Side-chain changes in a nanobody against a Bacteroidota monooxygenase

The target is an antibiotic biosynthesis monooxygenase from Bacteroidota, or possibly one domain of it. The site is a mostly helical surface that mixes basic, polar and hydrophobic side chains, bordered by a strand bearing leucines.

Target sequence: MMVRISEIDILPEFLNEYNAILKEEAAASVQKEPGVIAIFPMSMKEQPNQIRIVEIYADSAAYRSHLKTPHFRHYKTSTQKMVRSLKLVDMNALDREAMLHIFRKLK

Starting nanobody sequence: QLQLVESGGGLVQAGGSLRLSCTASGSFVSGGWFRQGPGKEREFVAVINEDDSEIYYVDSVKGRFTISRDNAKNTLYLQMNSLKSEDTAVYYCAADTVDSPRWYEYWGKGTRVTVSS

Computed backbone of the complex, before any changes:
Amino acid sequence: MMVRISEIDILPEFLNEYNAILKEEAAASVQKEPGVIAIFPMSMKEQPNQIRIVEIYADSAAYRSHLKTPHFRHYKTSTQKMVRSLKLVDMNALDREAMLHIFRKLK
Amino acid sequence: QLQLVESGGGLVQAGGSLRLSCTASGSFVSGGWFRQGPGKEREFVAVINEDDSEIYYVDSVKGRFTISRDNAKNTLYLQMNSLKSEDTAVYYCAADTVDSPRWYEYWGKGTRVTVSS
Repeated sequence: MMVRISEIDILPEFLNEYNAILKEEAAASVQKEPGVIAIFPMSMKEQPNQIRIVEIYADSAAYRSHLKTPHFRHYKTSTQKMVRSLKLVDMNALDREAMLHIFRKLK
Repeated sequence: QLQLVESGGGLVQAGGSLRLSCTASGSFVSGGWFRQGPGKEREFVAVINEDDSEIYYVDSVKGRFTISRDNAKNTLYLQMNSLKSEDTAVYYCAADTVDSPRWYEYWGKGTRVTVSS
């Protein structure tokens, strides 16, 4: 299991457009790719241009396959003018069992 | 691993034209141009995807600049027309491979464009 947080600073004039494209990409990824367990986008309440995305992949092969999909490539190309900065922070899942229970509650 | 070399920069009068080239050491997926003016942060200029079906520009260059690519030569181009003094900058090309996790992991060293009035 591969867990990551993407920290993205979006130029304010593009925020609404970026959020729409990101929502579409996240939905397509989870729906079409069994190895994409979660793409869960969030923003900071007081700084909505500060985007945080929790990403969970089954393994590194699932992640590499995700990078090659048309929906991810479209997201990346179309949002390049909107992104001021990006930081990818690799994470360890400290309690994998708790994570499974948490997602089940979102019924 | 992927090496990028820009060329074609120089001094040009306002209203003039210039064509930048960026030759890559191998194939790339997305290619883009960025620029950094004096005392400014680096800014996005243009991006083109693998097969030219998606092309995007910063608003300030739309209608004046054209990004293109020649995949047989692993080369990215920027045709700059109707140049203005505010286009003065160091221009960088950037590119991704199929395995790149970041937006534009590989960068050239830049080529200087000076637009005189």

Residues are numbered sequentially along each chain, without an antibody numbering scheme. All structures and outcomes are computed predictions, with no experiment behind them. Each trial changes the template, meaning the best nanobody so far.

In silico, the first trial's changes, Val47Pro and Tyr56Trp, should sharply lower affinity. In the template, Val47 rests on target Thr77 and Tyr56 on target Thr77 and Ser78, but the variant cannot be placed reliably. Proline may distort the framework strand, or tryptophan may be too bulky.

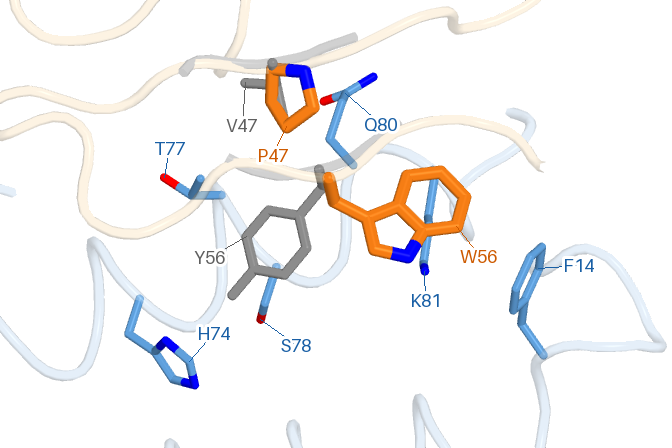
Val47Pro and Tyr56Trp are laid onto the template's pose near target Thr77 and Ser78, with old side chains gray, new ones orange and target residues blue. The close-ups each come from a single predicted structure, whose polar contacts are dashed; the text counts only contacts that most of the models share.

Predicted affinity for the Tyr56Phe and Asp99Ser variant falls steeply. Position 56 loses its hydroxyl beside target Thr77 and Ser78, and position 99 its negative charge near target Arg64 and Lys68. No dependable pose emerges to show which loss matters.

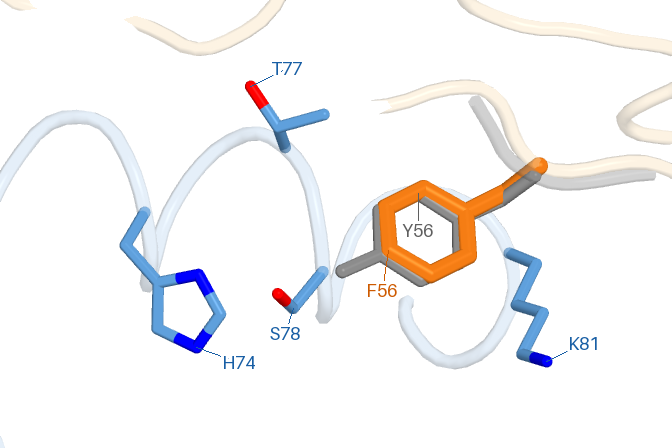
Tyr56Phe is shown beside target His74, Thr77, Ser78 and Lys81.

With Asn49Pro and Tyr104Trp in place, the modelled nanobody engages the target far worse than the template does. Asn49 had grazed target Thr77 and Tyr104 had leaned on target Gln80; their replacements have no trustworthy placement. Backbone strain or a larger ring could be responsible.

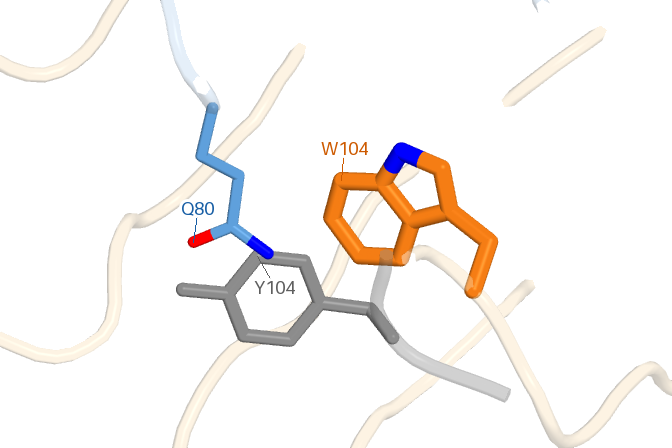
Tyr104Trp is shown beside target Gln80.

The modelled interface after Tyr56Phe and Arg102Ser is plausibly much less stable. In the template, Arg102 makes a backbone hydrogen bond with target Lys76 and lies against target Leu88, which serine may be too short to reach. The new pose is uncertain, and Phe56 again shares suspicion.

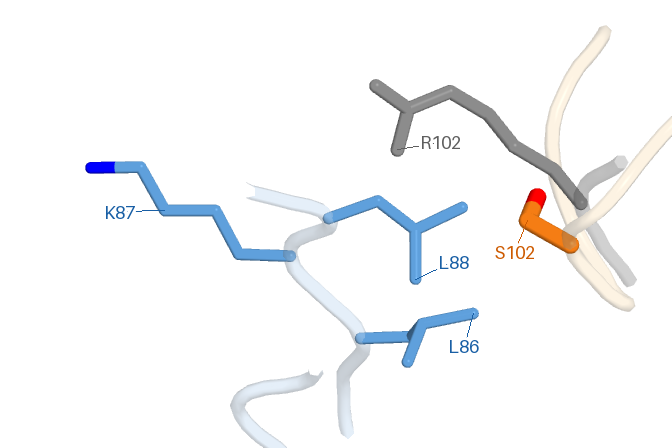
Arg102Ser is shown with target Leu86, Lys87 and Leu88.

In silico, Val29Asp with Val98Glu should leave affinity about the same. The valines had rested on target Arg73 and Lys68 respectively, and the acids now form salt bridges with those partners. Nanobody Pro101 gains a backbone hydrogen bond with target Tyr63, while nanobody Ser100 loses its own with target Lys76. Salt bridges may only repay the cost of stripping water from their charges. The starting design remains the template.

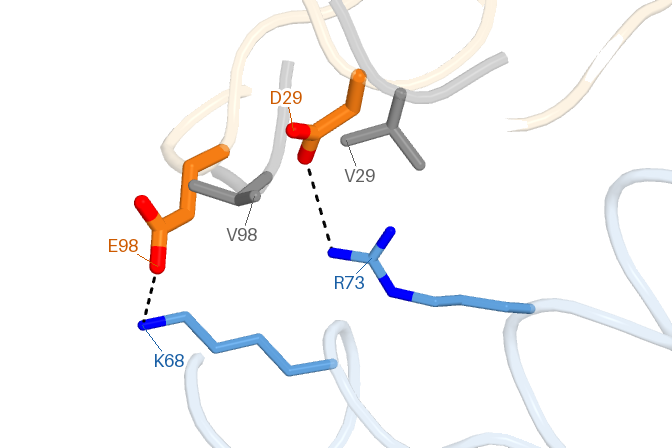
Val29Asp and Val98Glu are shown with target Arg73 and Lys68.

Predicted affinity for the Tyr104Gln variant rises sharply. Tyrosine simply lay against target Gln80, whereas glutamine keeps that contact and adds a hydrogen bond. Elsewhere, nanobody Arg102 reaches target Leu86 and nanobody Val29 eases off target Arg73. A flexible amide, able to donate and accept hydrogen bonds, probably suits the target's amide better than a ring does. This variant becomes the template.

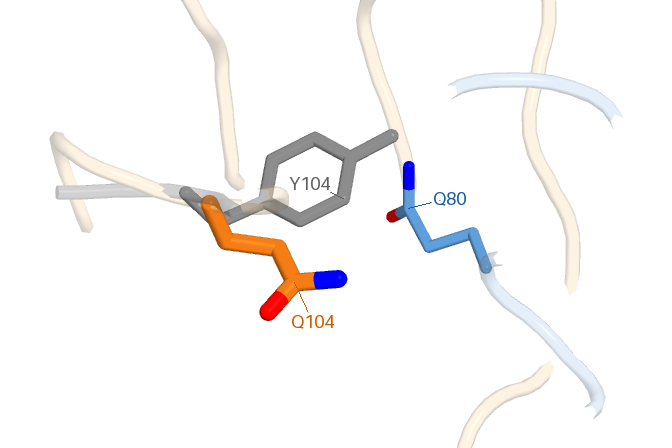
Tyr104Gln is shown beside target Gln80.

With Val98Ile and Gln104Tyr in place, predicted engagement is far worse. Val98 had only brushed target Leu67 and Lys68, while Gln104 had bonded to target Gln80. The variant has no credible pose, and the previous trial points to the returning tyrosine as the likelier cause.

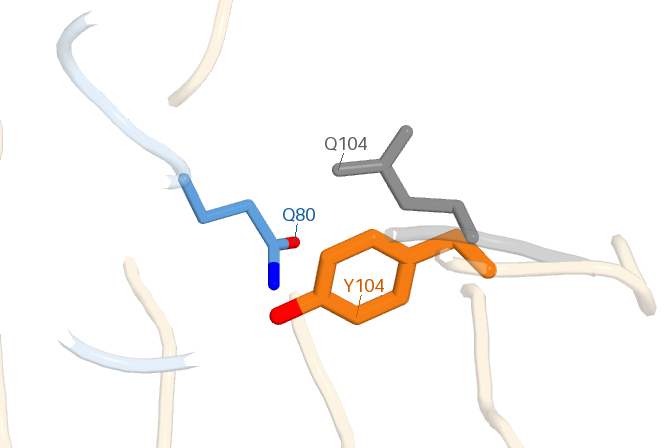
Gln104Tyr is laid onto the template's pose beside target Gln80.

The modelled interface after Ser30Asn and Glu50Asp is plausibly more stable. Serine scarcely reached target Thr77, but asparagine sits against it and forms a hydrogen bond. Asp50 preserves the salt bridge to target Arg73. Nanobody Asp96 also settles against target Lys76, while nanobody Phe34 leaves target Gln80. Asparagine's longer reach is an appealing explanation, though neither change is tested alone. Both enter the template.

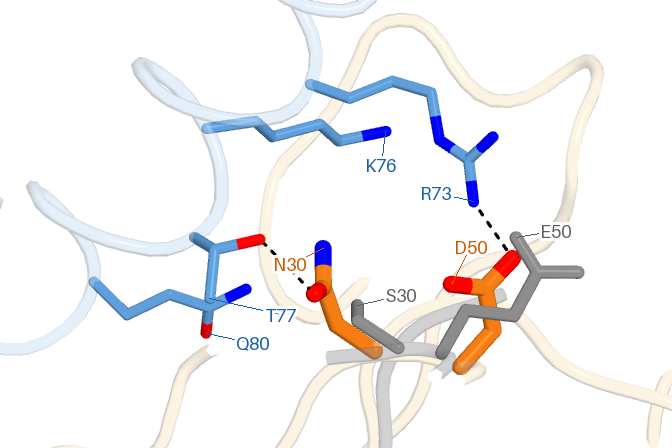
Ser30Asn and Glu50Asp are shown with target Arg73, Lys76, Thr77 and Gln80.

In silico, Val29Ala with Asp99Lys should raise affinity. Alanine gives up valine's faint contact with target Arg73, and lysine merely skims target Leu67, so their own contacts do not explain the gain. It may be indirect, since nanobody Asp96 adds a hydrogen bond to target Gln80 and nanobody Pro101 meets target Leu67. Both changes are carried forward.

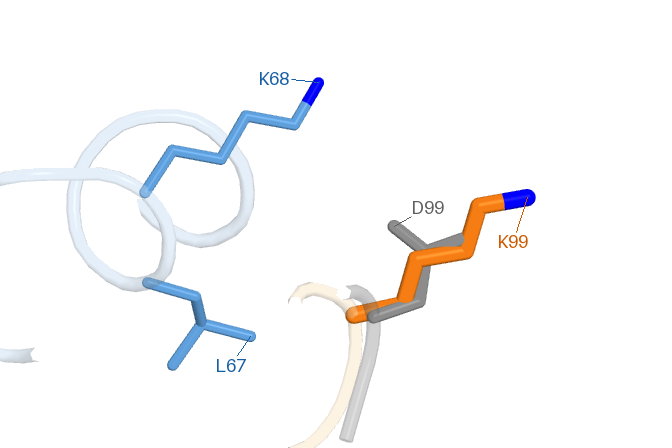
Asp99Lys is shown near target Leu67 and Lys68.

Predicted affinity for the Asn30Ser and Gln104Tyr variant drops greatly. These reversions remove the amides that bonded to target Thr77 and Gln80, and no reliable pose remains. The result fits a preference for amides at this polar patch.

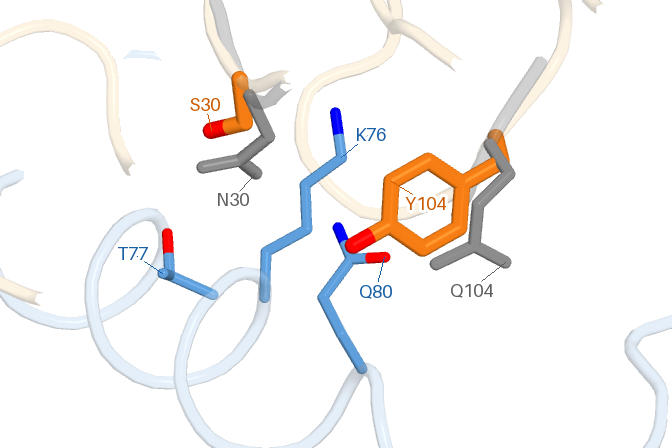
Asn30Ser and Gln104Tyr are laid onto the template's pose near target Lys76, Thr77 and Gln80.

With Ser100Ile and Arg102Leu in place, the target is expected to be engaged far less well. Both positions lose their backbone hydrogen bonds with target Lys76. Ile100 only grazes target Tyr63 and Leu67, and Leu102 fails to reproduce arginine's packing against target Leu86 and Leu88. Added hydrophobicity apparently cannot substitute for the fit of the loop.

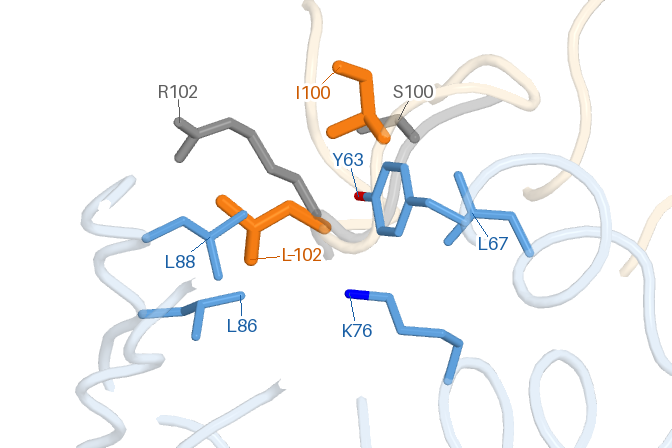
Ser100Ile and Arg102Leu are shown with target Tyr63, Leu67, Lys76, Leu86 and Leu88.

The modelled interface after Lys99Asp is plausibly as stable as before. Either side chain makes only glancing contact with target Leu67, so charge seems unimportant here. This suggests that Ala29 contributed more to the earlier paired gain. The template keeps Lys99.

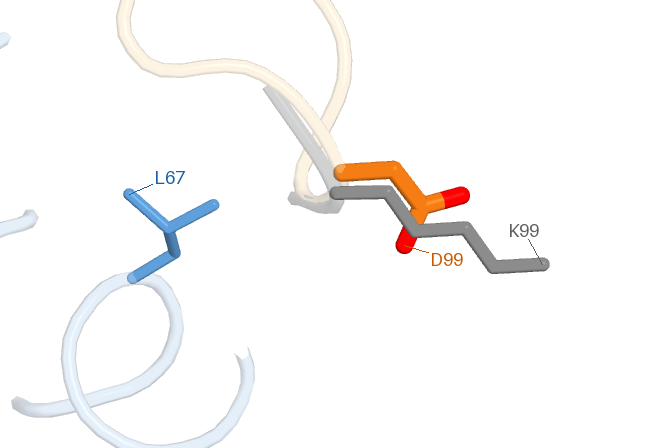
Lys99Asp is shown near target Leu67.

In silico, Asn30Gly with Arg102Glu should greatly lower affinity. Glycine loses the hold on target Thr77. Glu102 gives up target Lys76, Leu86 and Leu88 for a light touch on target Tyr63, and nanobody Asp96 loses its hydrogen bond to target Gln80. Either change could be loosening this shared network.

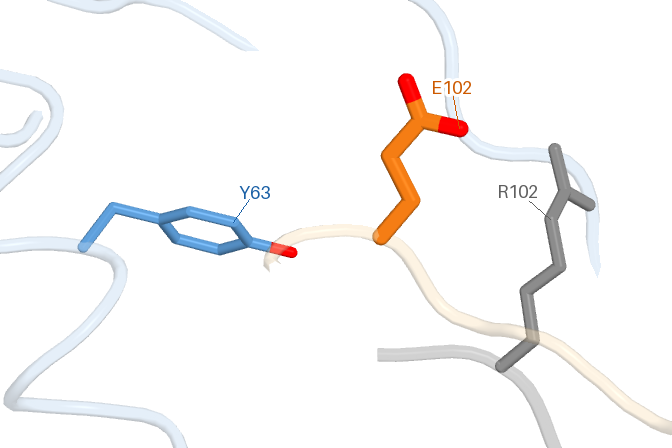
Arg102Glu is shown near target Tyr63, with the template laid onto the new pose.

Predicted affinity for the Asn49His and Asp96Phe variant goes far down. Asn49 had rested on target Thr77, while Asp96 had paired with target Lys76 and bonded to target Gln80. The variant cannot be positioned with confidence. Phenylalanine can make neither polar interaction, though histidine may also crowd the helix.

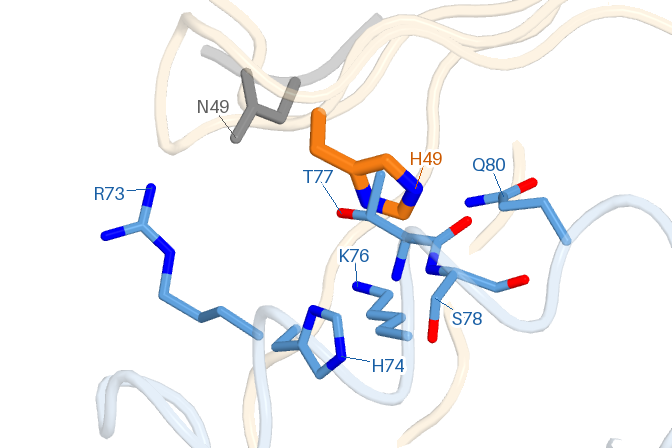
Asn49His is laid onto the template's pose near target His74, Lys76, Thr77 and Ser78.

With Ser100Pro in place, computed engagement is far worse than the template's. The backbone hydrogen bond with target Lys76 disappears, the nanobody shifts, and proline lands against target Arg64. Nanobody Asp96 also loses its salt bridge to target Lys76. Proline's constrained backbone probably prevents the loop from taking the shape that holds this lysine.

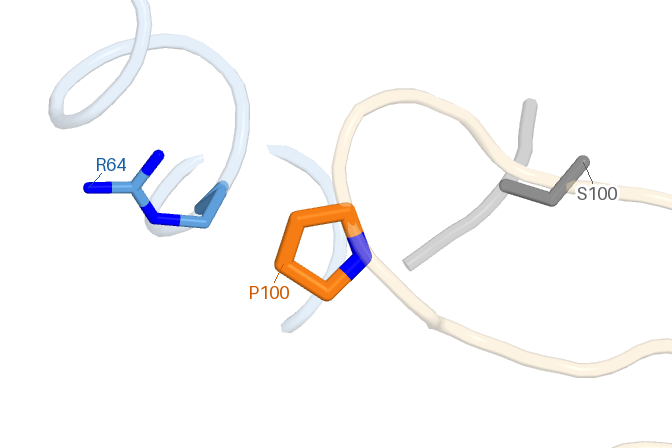
Ser100Pro is shown beside target Arg64, with the template laid onto the new pose.

The modelled interface after Asp96Tyr and Gln104Tyr is plausibly far less stable. Neither tyrosine keeps a steady contact, so these positions lose their links to target Lys76 and Gln80. The pose shifts, bringing nanobody Trp103 against target Leu67 and Phe72, but that packing apparently cannot make up for the lost polar interactions.

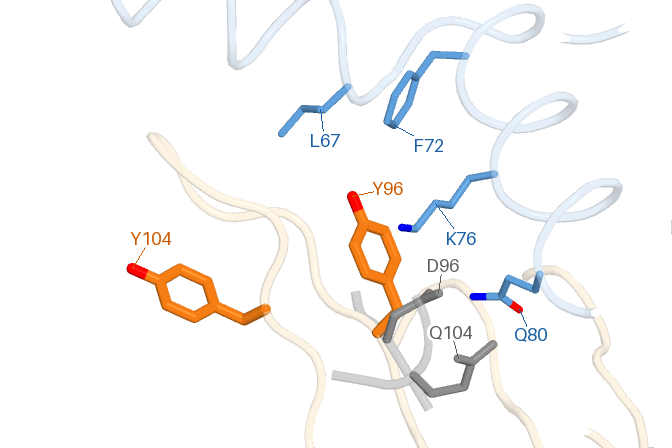
Asp96Tyr and Gln104Tyr are shown with target Leu67, Phe72, Lys76 and Gln80.

The best design carries Val29Ala, Ser30Asn, Glu50Asp, Asp99Lys and Tyr104Gln. Its interface is confidently modelled, and it is predicted to bind far better than the starting nanobody.

Final sequence: QLQLVESGGGLVQAGGSLRLSCTASGSFANGGWFRQGPGKEREFVAVINDDDSEIYYVDSVKGRFTISRDNAKNTLYLQMNSLKSEDTAVYYCAADTVKSPRWQEYWGKGTRVTVSS

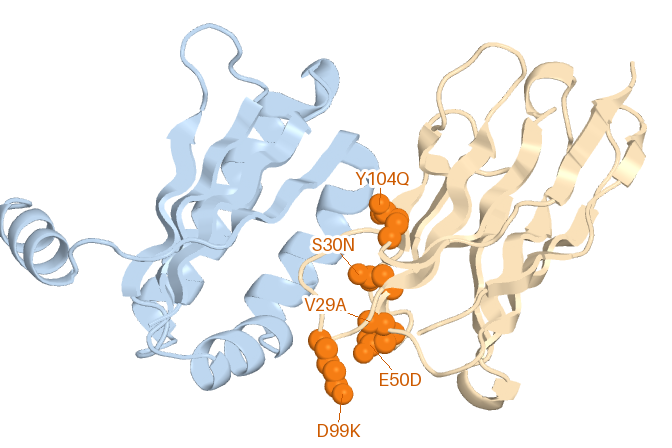
The final complex is shown with the target pale blue, the nanobody pale orange and side chains that differ from the start as orange spheres.

The predictions favor a binder that surrounds target Lys76 and Gln80 with polar partners. On the nanobody, that means an acid at 96, glutamine at 104, and a loop that preserves backbone hydrogen bonds at 97, 100 and 102. Gln104 has the clearest support, because it is tested alone. The same loop supplies packing: Pro101 and the long Arg102 side chain cover the target's leucines, while the large Trp103 ring lies against target Tyr75, Lys76, Gln80, Val83 and Leu86.

Along the helix, the models favor nanobody Asn30, Val47, Asn49 and Tyr56 around target Thr77, acids at 50 and 54 facing target Arg73 and His74, and nanobody Phe44 against target Gln80 and Lys81, although none is tested individually. A small residue appears to suit nanobody position 29, position 99 tolerates either charge, and extra salt bridges from 29 and 98 bring no net predicted benefit. The predictions argue against proline at 100 and aromatic rings at 104 and, on the weaker evidence of paired changes, against rings at 96, prolines at 47 or 49, and replacing Tyr56 or Arg102.